Target, a glycoside hydrolase family 43 C-terminal domain-containing protein from Brumimicrobium: MKNNIKLLFSVLSLVFIFTACNKYEEGPKFSLLTKKARVSGTWKLEKTIDADGTVEYHNDTERMTIEKDGTVKLTEDGFSINGRWEFISDKEAISFIISVFGESVVENFTILRLKNKELWLKDSDGTQSHFAAV

Starting binder, a 117-residue nanobody: QVQLVESGGGLVQPGGSLRLSCAASRSLDDDYAAGWYRQAPGKERESVASHNSGGITKYADSVKGRFTISRDNAKNTVYLQMNSLKPEDTAVYYCTTLGKRFALLSWGQGTQVTVSS

Predicted structure:
């Protein structure tokens, strides 16, 4: 009885470890993508929703390119501004450090949605920015 | 999206002065920075002068002491006073802002400044 119980606990522990490893090592099923890989890419701002619910649609050429190496580039009409990014808050938020005119600015966003083609960010004022993959 | 309209460029002799204006379609109070870039023919754009949200101004070494950036928040306008102009200041000058959501990088159409005798 006790030896069989120890074997059952060992098997349960292995199954639990395997399940936990799959959660942290594997991104979305069938994609093998980490959260970093999913956020990486070129994004177009489609709309913003202010805290009061006001919606503004965007149809410009503005692009945000996030790279796995921790760099980010904001591009419009051939002009670029460079910065860095990192996950914060256990990957539930993202921090951008943008340099413009020799000044560094830090802005943090809660990640509301991160799918293969959708990235939704909320700033500290409650404004949501909805991006689509390009 | 903010619209930026630059004006005040023109042809001026060396040693002359020009004042550039950049009228914005919205308040710039919450922008991280606003300022001026310039691009001479065949060269990359370069930062000229900026004013950040903390009230700090910065200038390229090549224009320090000659150029002054200022803002009129009631008019949503950024100015560049350019004194003691030199031929190497010849360029298209662009007003630029970086909005709070950083996805609102904006440029005006530019205003030509030509310094020639």
């Amino acid at each position: 009885m006790k030896n069989n119980i120890k074997l059952l606990f060992s098997v349960l522990s292995l199954v639990f470890i395997f399940t936990a490893c799959n959660k942290y090592e594997e991104g979305p099923k069938f994609s093998l993508l980490t959260k970093k890989a999913r956020v990486s890419g070129t994004w177009k701002l489609e709309k913003t929703i202010d805290a009061d619910g006001t919606v503004e649609y965007h149809n410009d050429t503005e692009r945000m390119t996030i790279e796995k190496d921790g760099t980010v580039k904001l591009t419009e009409d051939g002009f670029s501004i460079n910065g860095r990014w990192e996950f914060i808050s256990d990957k539930e938020a993202i921090s951008f450090i943008i340099s413009v005119f020799g000044e560094s600015v830090v802005e943090n966003f809660t990640i509301l949605r991160l799918k293969n083609k959708e990235l939704w960010l909320k700033d500290s004022d409650g404004t949501q920015s909805h991006f689509a993959a390009v | 999206q903010v619209q930026l309209v630059e004006s005040g460029g023109g042809l001026v002799q060396p040693g002359g002065s020009l004042r550039l204006s950049c009228a914005a379609s919205r308040s710039l109070d919450d922008d991280y920075a606003a300022g001026w870039y310039r691009q001479a023919p065949g060269k990359e754009r370069e930062s000229v002068a900026s004013h950040n949200s903390g009230g700090i101004t910065k200038y390229a070494d090549s224009v320090k002491g000659r150029f002054t950036i200022s803002r009129d928040n009631a008019k949503n306008t950024v100015y560049l006073q350019m004194n003691s102009l030199k031929p190497e200041d010849t360029a298209v000058y662009y007003c630029t802002t970086l909005g709070k959501r950083f996805a609102l990088l904006s440029w005006g159409q530019g205003t030509q400044v030509t310094v020639s005798s």

The site lay mainly on target strands, where hydrophobic residues such as Phe79, Ile81, Phe96 and Ile98 sat alongside several acidic ones. The binder's CDR3 reached across this surface, while its Ala33, Tyr37, Ser50 and Thr96 gathered around a target loop residue, Phe101. Numbering is sequential along each chain and follows no antibody scheme. All structures and changes in binding were computed, and none was checked by experiment.

## Round 1: Ala103 to Leu

Binder Ala103, in CDR3, had no steady target contact. The predicted effect of changing it to Leu was favorable, and the substitution was kept. Leu103 lay against target Phe96, Ile98 and Glu107, probably covering hydrophobic surface beyond alanine's reach.

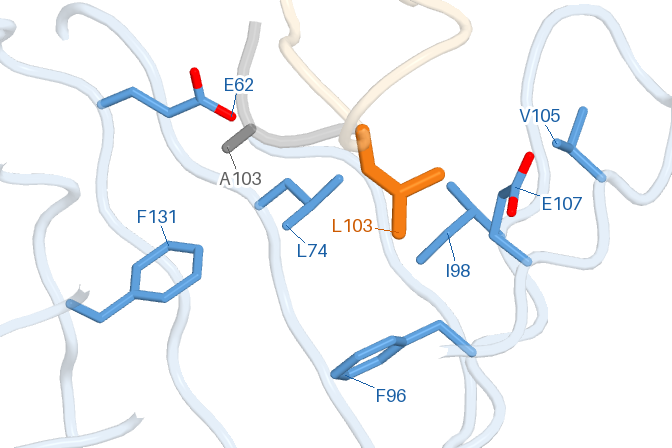
Ala103 to Leu, with the old side chain gray, the new one orange and target residues, including Phe96, Ile98 and Glu107, blue. Here and below, any dashes link polar atoms that lie close in one sampled model; some don't hold up in repeat predictions, and the text doesn't count them.

## Round 2: Lys58 to Asn

Binder Lys58, in CDR2, touched target Glu103 and hydrogen-bonded to the backbone of Gly102. Changing it to Asn had essentially no predicted effect and was not kept. Asn58 hydrogen-bonded to target Glu103, apparently an even trade of polar contacts.

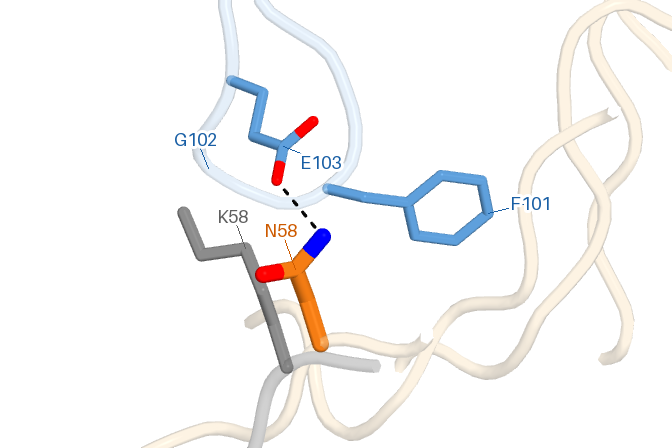
Lys58 to Asn, with target Phe101, Gly102 and Glu103.

## Round 3: Ser50 to Trp, Lys58 to Tyr

Binder Ser50 rested against target Phe101, and binder Lys58 met target Gly102 and Glu103. The aromatic pair was predicted to be affinity-reducing and was dropped. No reliable bound arrangement emerged, so contacts could not explain the loss.

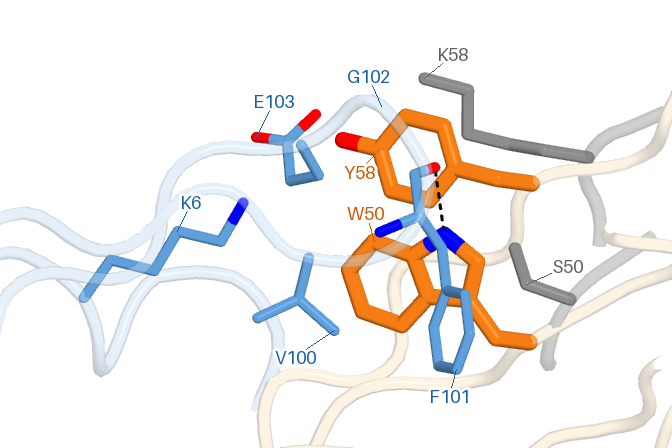
Ser50 to Trp and Lys58 to Tyr, with target Val100, Phe101, Gly102 and Glu103.

## Round 4: Leu98 to Phe

Binder Leu98, in CDR3, touched target Val100 and Val105. Changing it to Phe pushed predicted binding downward, and Leu stayed. The ring touched only target Val100, and binder Leu103 lost the contacts gained in round 1. In this setting, the extra bulk may have disturbed the loop's seating.

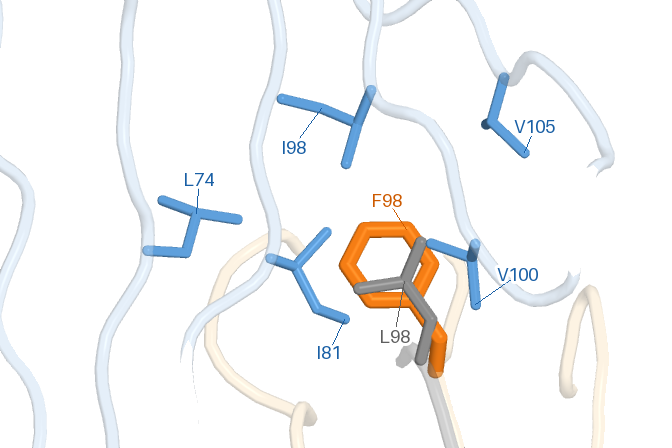
Leu98 to Phe, with target Ile98, Val100 and Val105.

## Round 5: Gly35 to Tyr, Lys100 to His

Binder Gly35 grazed target Phe101, and binder Lys100 grazed target Glu107. The substitutions appeared detrimental to modelled binding and were discarded. Tyr35 met target Val100 and His100 met target Asp123, but the binder shifted, and its Tyr32 and Ala33 lost contacts. That displacement may have outweighed the gains.

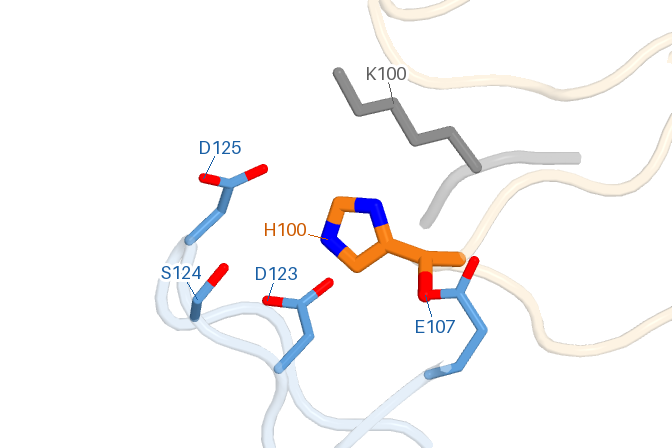
Lys100 to His, with target Glu107, Asp123 and Asp125.

## Round 6: Ala33 to Ile

Binder Ala33, in CDR1, sat against target Phe101. The computed effect of Ile here was favorable, and it was carried forward. Ile33 retained that contact and reached target Glu103, suggesting a snugger fit against the target loop.

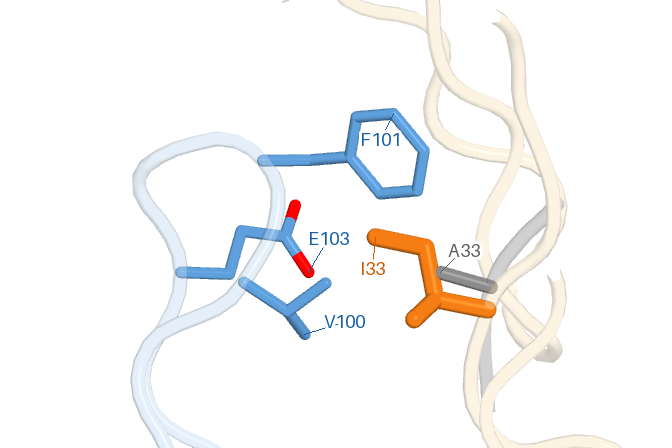
Ala33 to Ile, with target Val100, Phe101 and Glu103.

## Round 7: Leu98 to Glu, Leu103 to Ile, Ser106 to Arg

Binder Leu98 touched target Ile98 and Val105, Leu103 touched target Phe96, Ile98, Glu107 and Phe109, and Ser106 brushed target Glu76. The prediction for the trio was unfavorable, and none was kept. The binder moved, Glu98 lay near target Glu107, and neither Ile103 nor Arg106 held a contact. Charge repulsion and lost packing were both plausible causes.

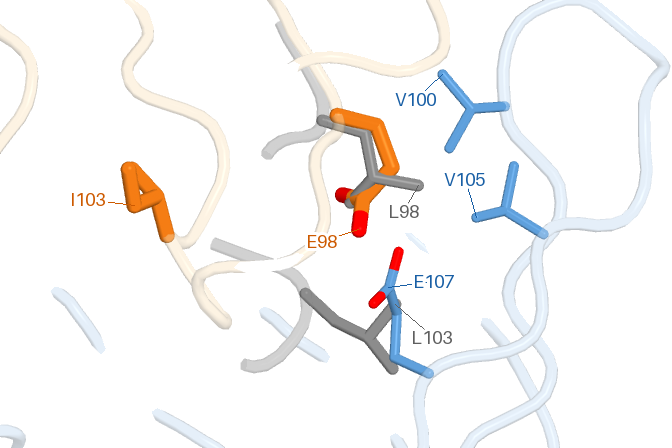
Leu103 to Ile and Leu98 to Glu, with target Val100, Val105 and Glu107 and the old binder overlaid on the new pose.

## Round 8: Arg101 to Ser

Binder Arg101 formed a salt bridge with target Asp50 and touched Thr127. Ser was predicted to be affinity-neutral and was not adopted. It only skimmed target Phe109, Asp123 and Ser129, so the arginine's contacts probably brought little net benefit.

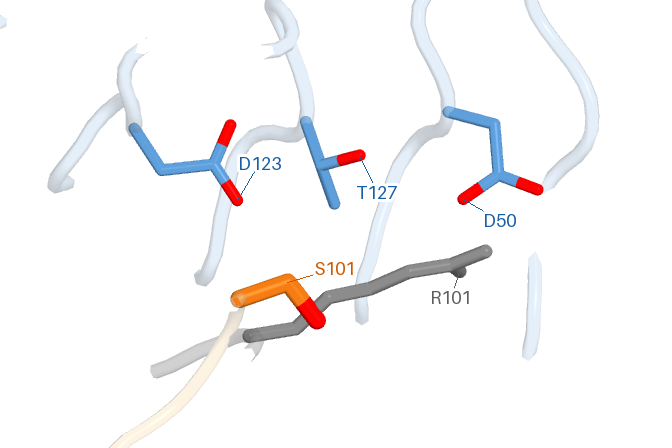
Arg101 to Ser, with target Asp50, Asp123 and Thr127.

## Round 9: Lys58 to Asn, Arg101 to Ser

Binder Lys58 and Arg101 formed salt bridges with target Glu103 and Asp50, respectively. Replacing both left predicted binding about level, and the best design so far stood. Asn58 hydrogen-bonded to target Glu103 as binder Asn52 lost its own bond there, and Ser101 grazed target Asp123. Neither bridge seemed essential.

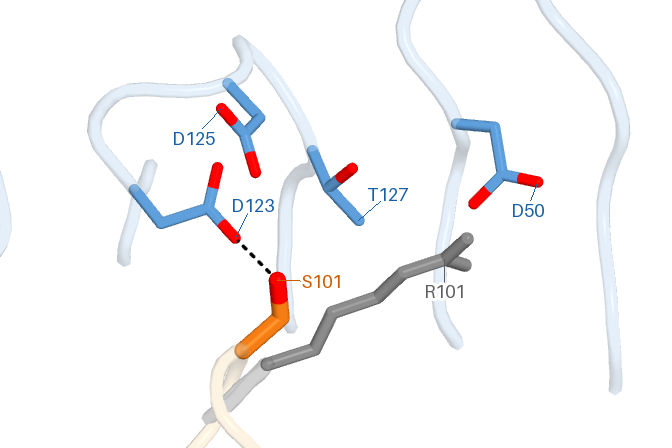
Arg101 to Ser, with target Asp50, Asp123, Asp125 and Thr127.

## Round 10: Leu104 to Phe, Leu105 to Lys, Ser106 to Asp

Binder Leu104 brushed target Asp60 and Glu62, and Ser106 brushed target Glu76. Binder Leu105 lay on target Leu74 and Ile81, with a backbone hydrogen bond to Glu62. The set appeared detrimental to computed binding and was dropped.

In a shifted pose, Phe104 reached target Leu45 and Phe131, but Lys105 made only glancing contacts and Asp106 sat near target Glu76. Binder Leu103 also left target Phe96 and Ile98. Lost hydrophobic packing and like-charge repulsion may both have contributed.

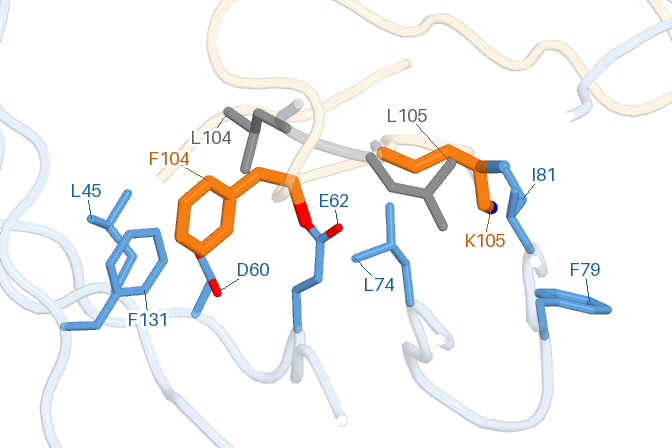
Leu105 to Lys and Leu104 to Phe, with target Leu45, Glu62, Ile81 and Phe131.

## Round 11: Lys100 to Arg

Binder Lys100 made only marginal contact with target Glu107. The predicted effect of Arg was neutral, so Lys stayed. Arg100 kept the same charge and the same faint contact, which likely explained the tie.

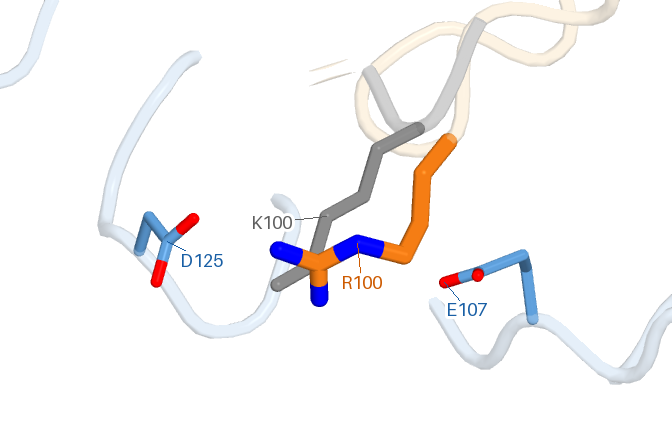
Lys100 to Arg, with target Glu107 and Asp125.

## Round 12: Leu104 to Lys

Binder Leu104 scarcely reached target Asp60 and Glu62. The prediction for Lys was favorable, and it joined the best design so far. Lys104 formed salt bridges with both, so a positive charge seemed to suit this acidic loop better than a hydrocarbon side chain.

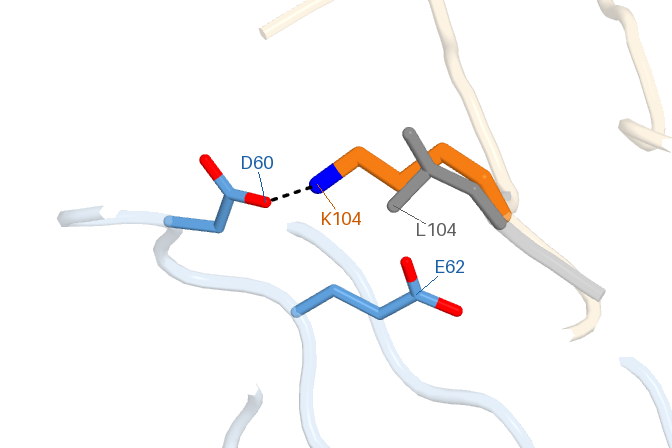
Leu104 to Lys, with target Asp60 and Glu62.

## Round 13: Leu98 to Phe, Phe102 to Tyr

Binder Leu98 touched target Ile98 and Val105, while binder Phe102 touched target Leu45, Thr48 and Ser129. The pair was predicted to be affinity-enhancing and was kept.

Phe98 spread across target Leu74, Ile81, Ile98, Val100 and Val105, and Tyr102 exchanged target Ser129 for His58. The ring at 98 was more fully engaged than in round 4, perhaps because Tyr102 or the intervening substitutions had reseated the loop. Neither substitution could be credited alone.

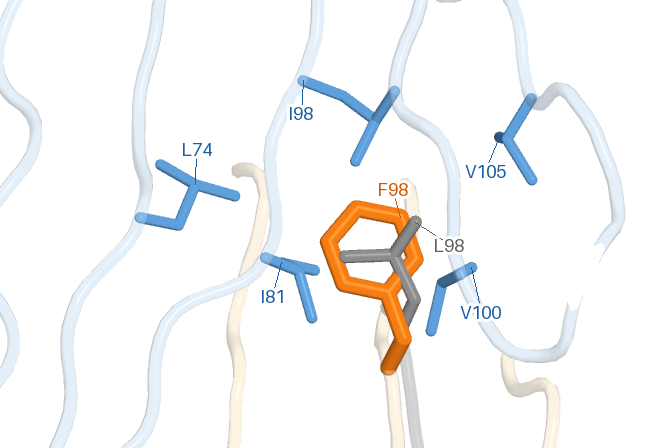
Leu98 to Phe, with target Leu74, Ile81, Ile98, Val100 and Val105.

## Round 14: Gly99 to Asn, Tyr102 to Ile

Binder Gly99 had no lasting contact, and binder Tyr102 touched target Leu45, Thr48 and His58. Together the substitutions pushed predicted binding upward, and both were retained. Asn99 found no steady partner and Ile102 touched only target Thr48, so the contacts did not explain the gain.

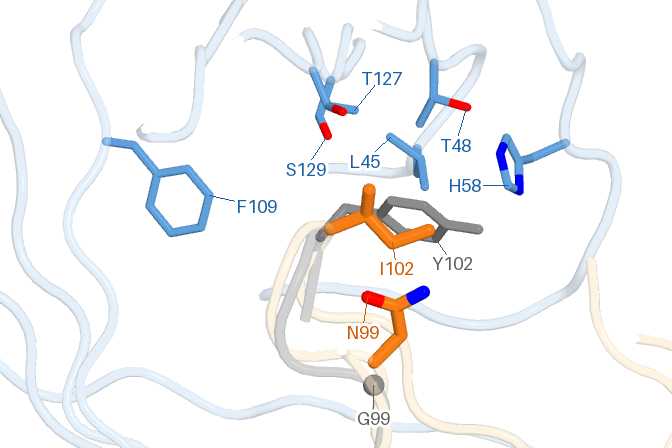
Tyr102 to Ile and Gly99 to Asn, with target Leu45, Thr48 and His58.

## Round 15: Lys100 to Arg, Arg101 to Ser, Leu105 to Ile

By now binder Lys100 lay against target Val105 and Glu107, and Arg101 formed salt bridges with target Asp123 and Asp125. Binder Leu105 touched target Ile81 and bonded through its backbone to Glu62. The trio appeared beneficial to modelled binding and was kept.

Arg100 added a salt bridge to target Glu107, Ser101 hydrogen-bonded to target Asp123, and Ile105 preserved the leucine's contacts. The first two substitutions had each been neutral in an earlier design, so the gain could have come from Ile105, the combination or the altered surroundings.

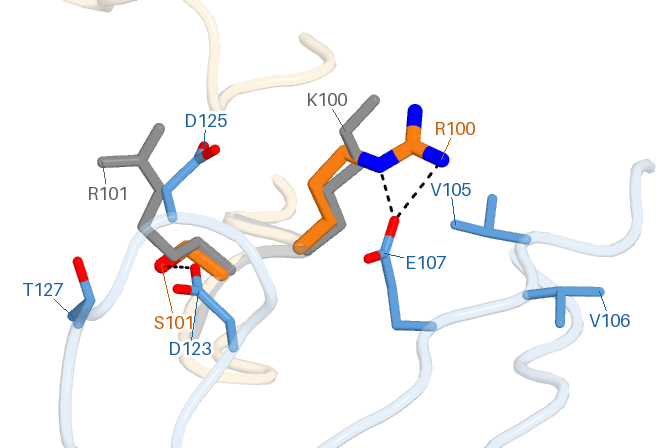
Arg101 to Ser and Lys100 to Arg, with target Val105, Glu107, Asp123 and Asp125.

## The final design and the target's preferences

Round 15 gave the best design overall, predicted to bind far better than the start: QVQLVESGGGLVQPGGSLRLSCAASRSLDDDYIAGWYRQAPGKERESVASHNSGGITKYADSVKGRFTISRDNAKNTVYLQMNSLKPEDTAVYYCTTFNRSILKISWGQGTQVTVSS

It carried Ile33, Phe98, Asn99, Arg100, Ser101, Ile102, Leu103, Lys104 and Ile105 in place of the starting residues.

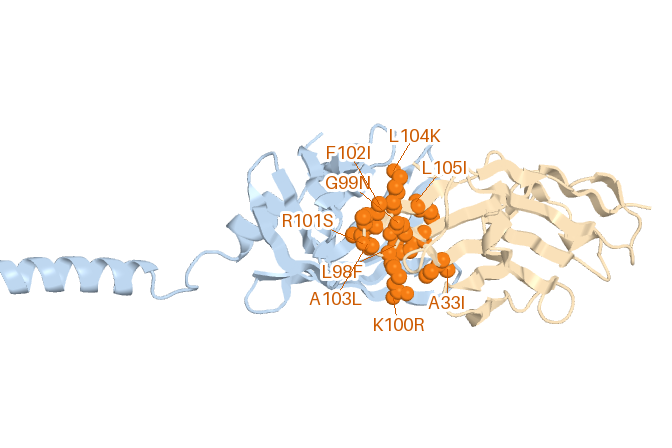
The final complex, with the target pale blue, the binder pale orange and side chains that differ from the start as orange spheres.

The predictions favored hydrophobic CDR3 side chains over the target's strands: Leu103 on target Phe96 and Phe109, Leu or Ile at 105 on target Ile81, and Ile102 on target Leu45 and Thr48. Binder position 98 suited Leu or, depending on context, Phe. Around target Phe101, they favored Ile33 alongside the binder's unchanged Tyr37, Ser50 and Thr96, while framework Arg45 and Trp107 covered target Phe79.

Positive charge was most clearly favored at binder position 104, facing target Asp60 and Glu62. Lys or Arg served at binder position 100, and the salt bridges from positions 58 and 101 appeared dispensable.

The predictions disfavored combinations that put large aromatics at binder position 35 or 50, charged the hydrophobic positions 98 or 105, or placed acids beside target Glu76 or Glu107, although none of these was tested alone. Several of the designs predicted to bind less well also pulled binder Leu103 off target Phe96, making that contact worth checking after any CDR3 substitution.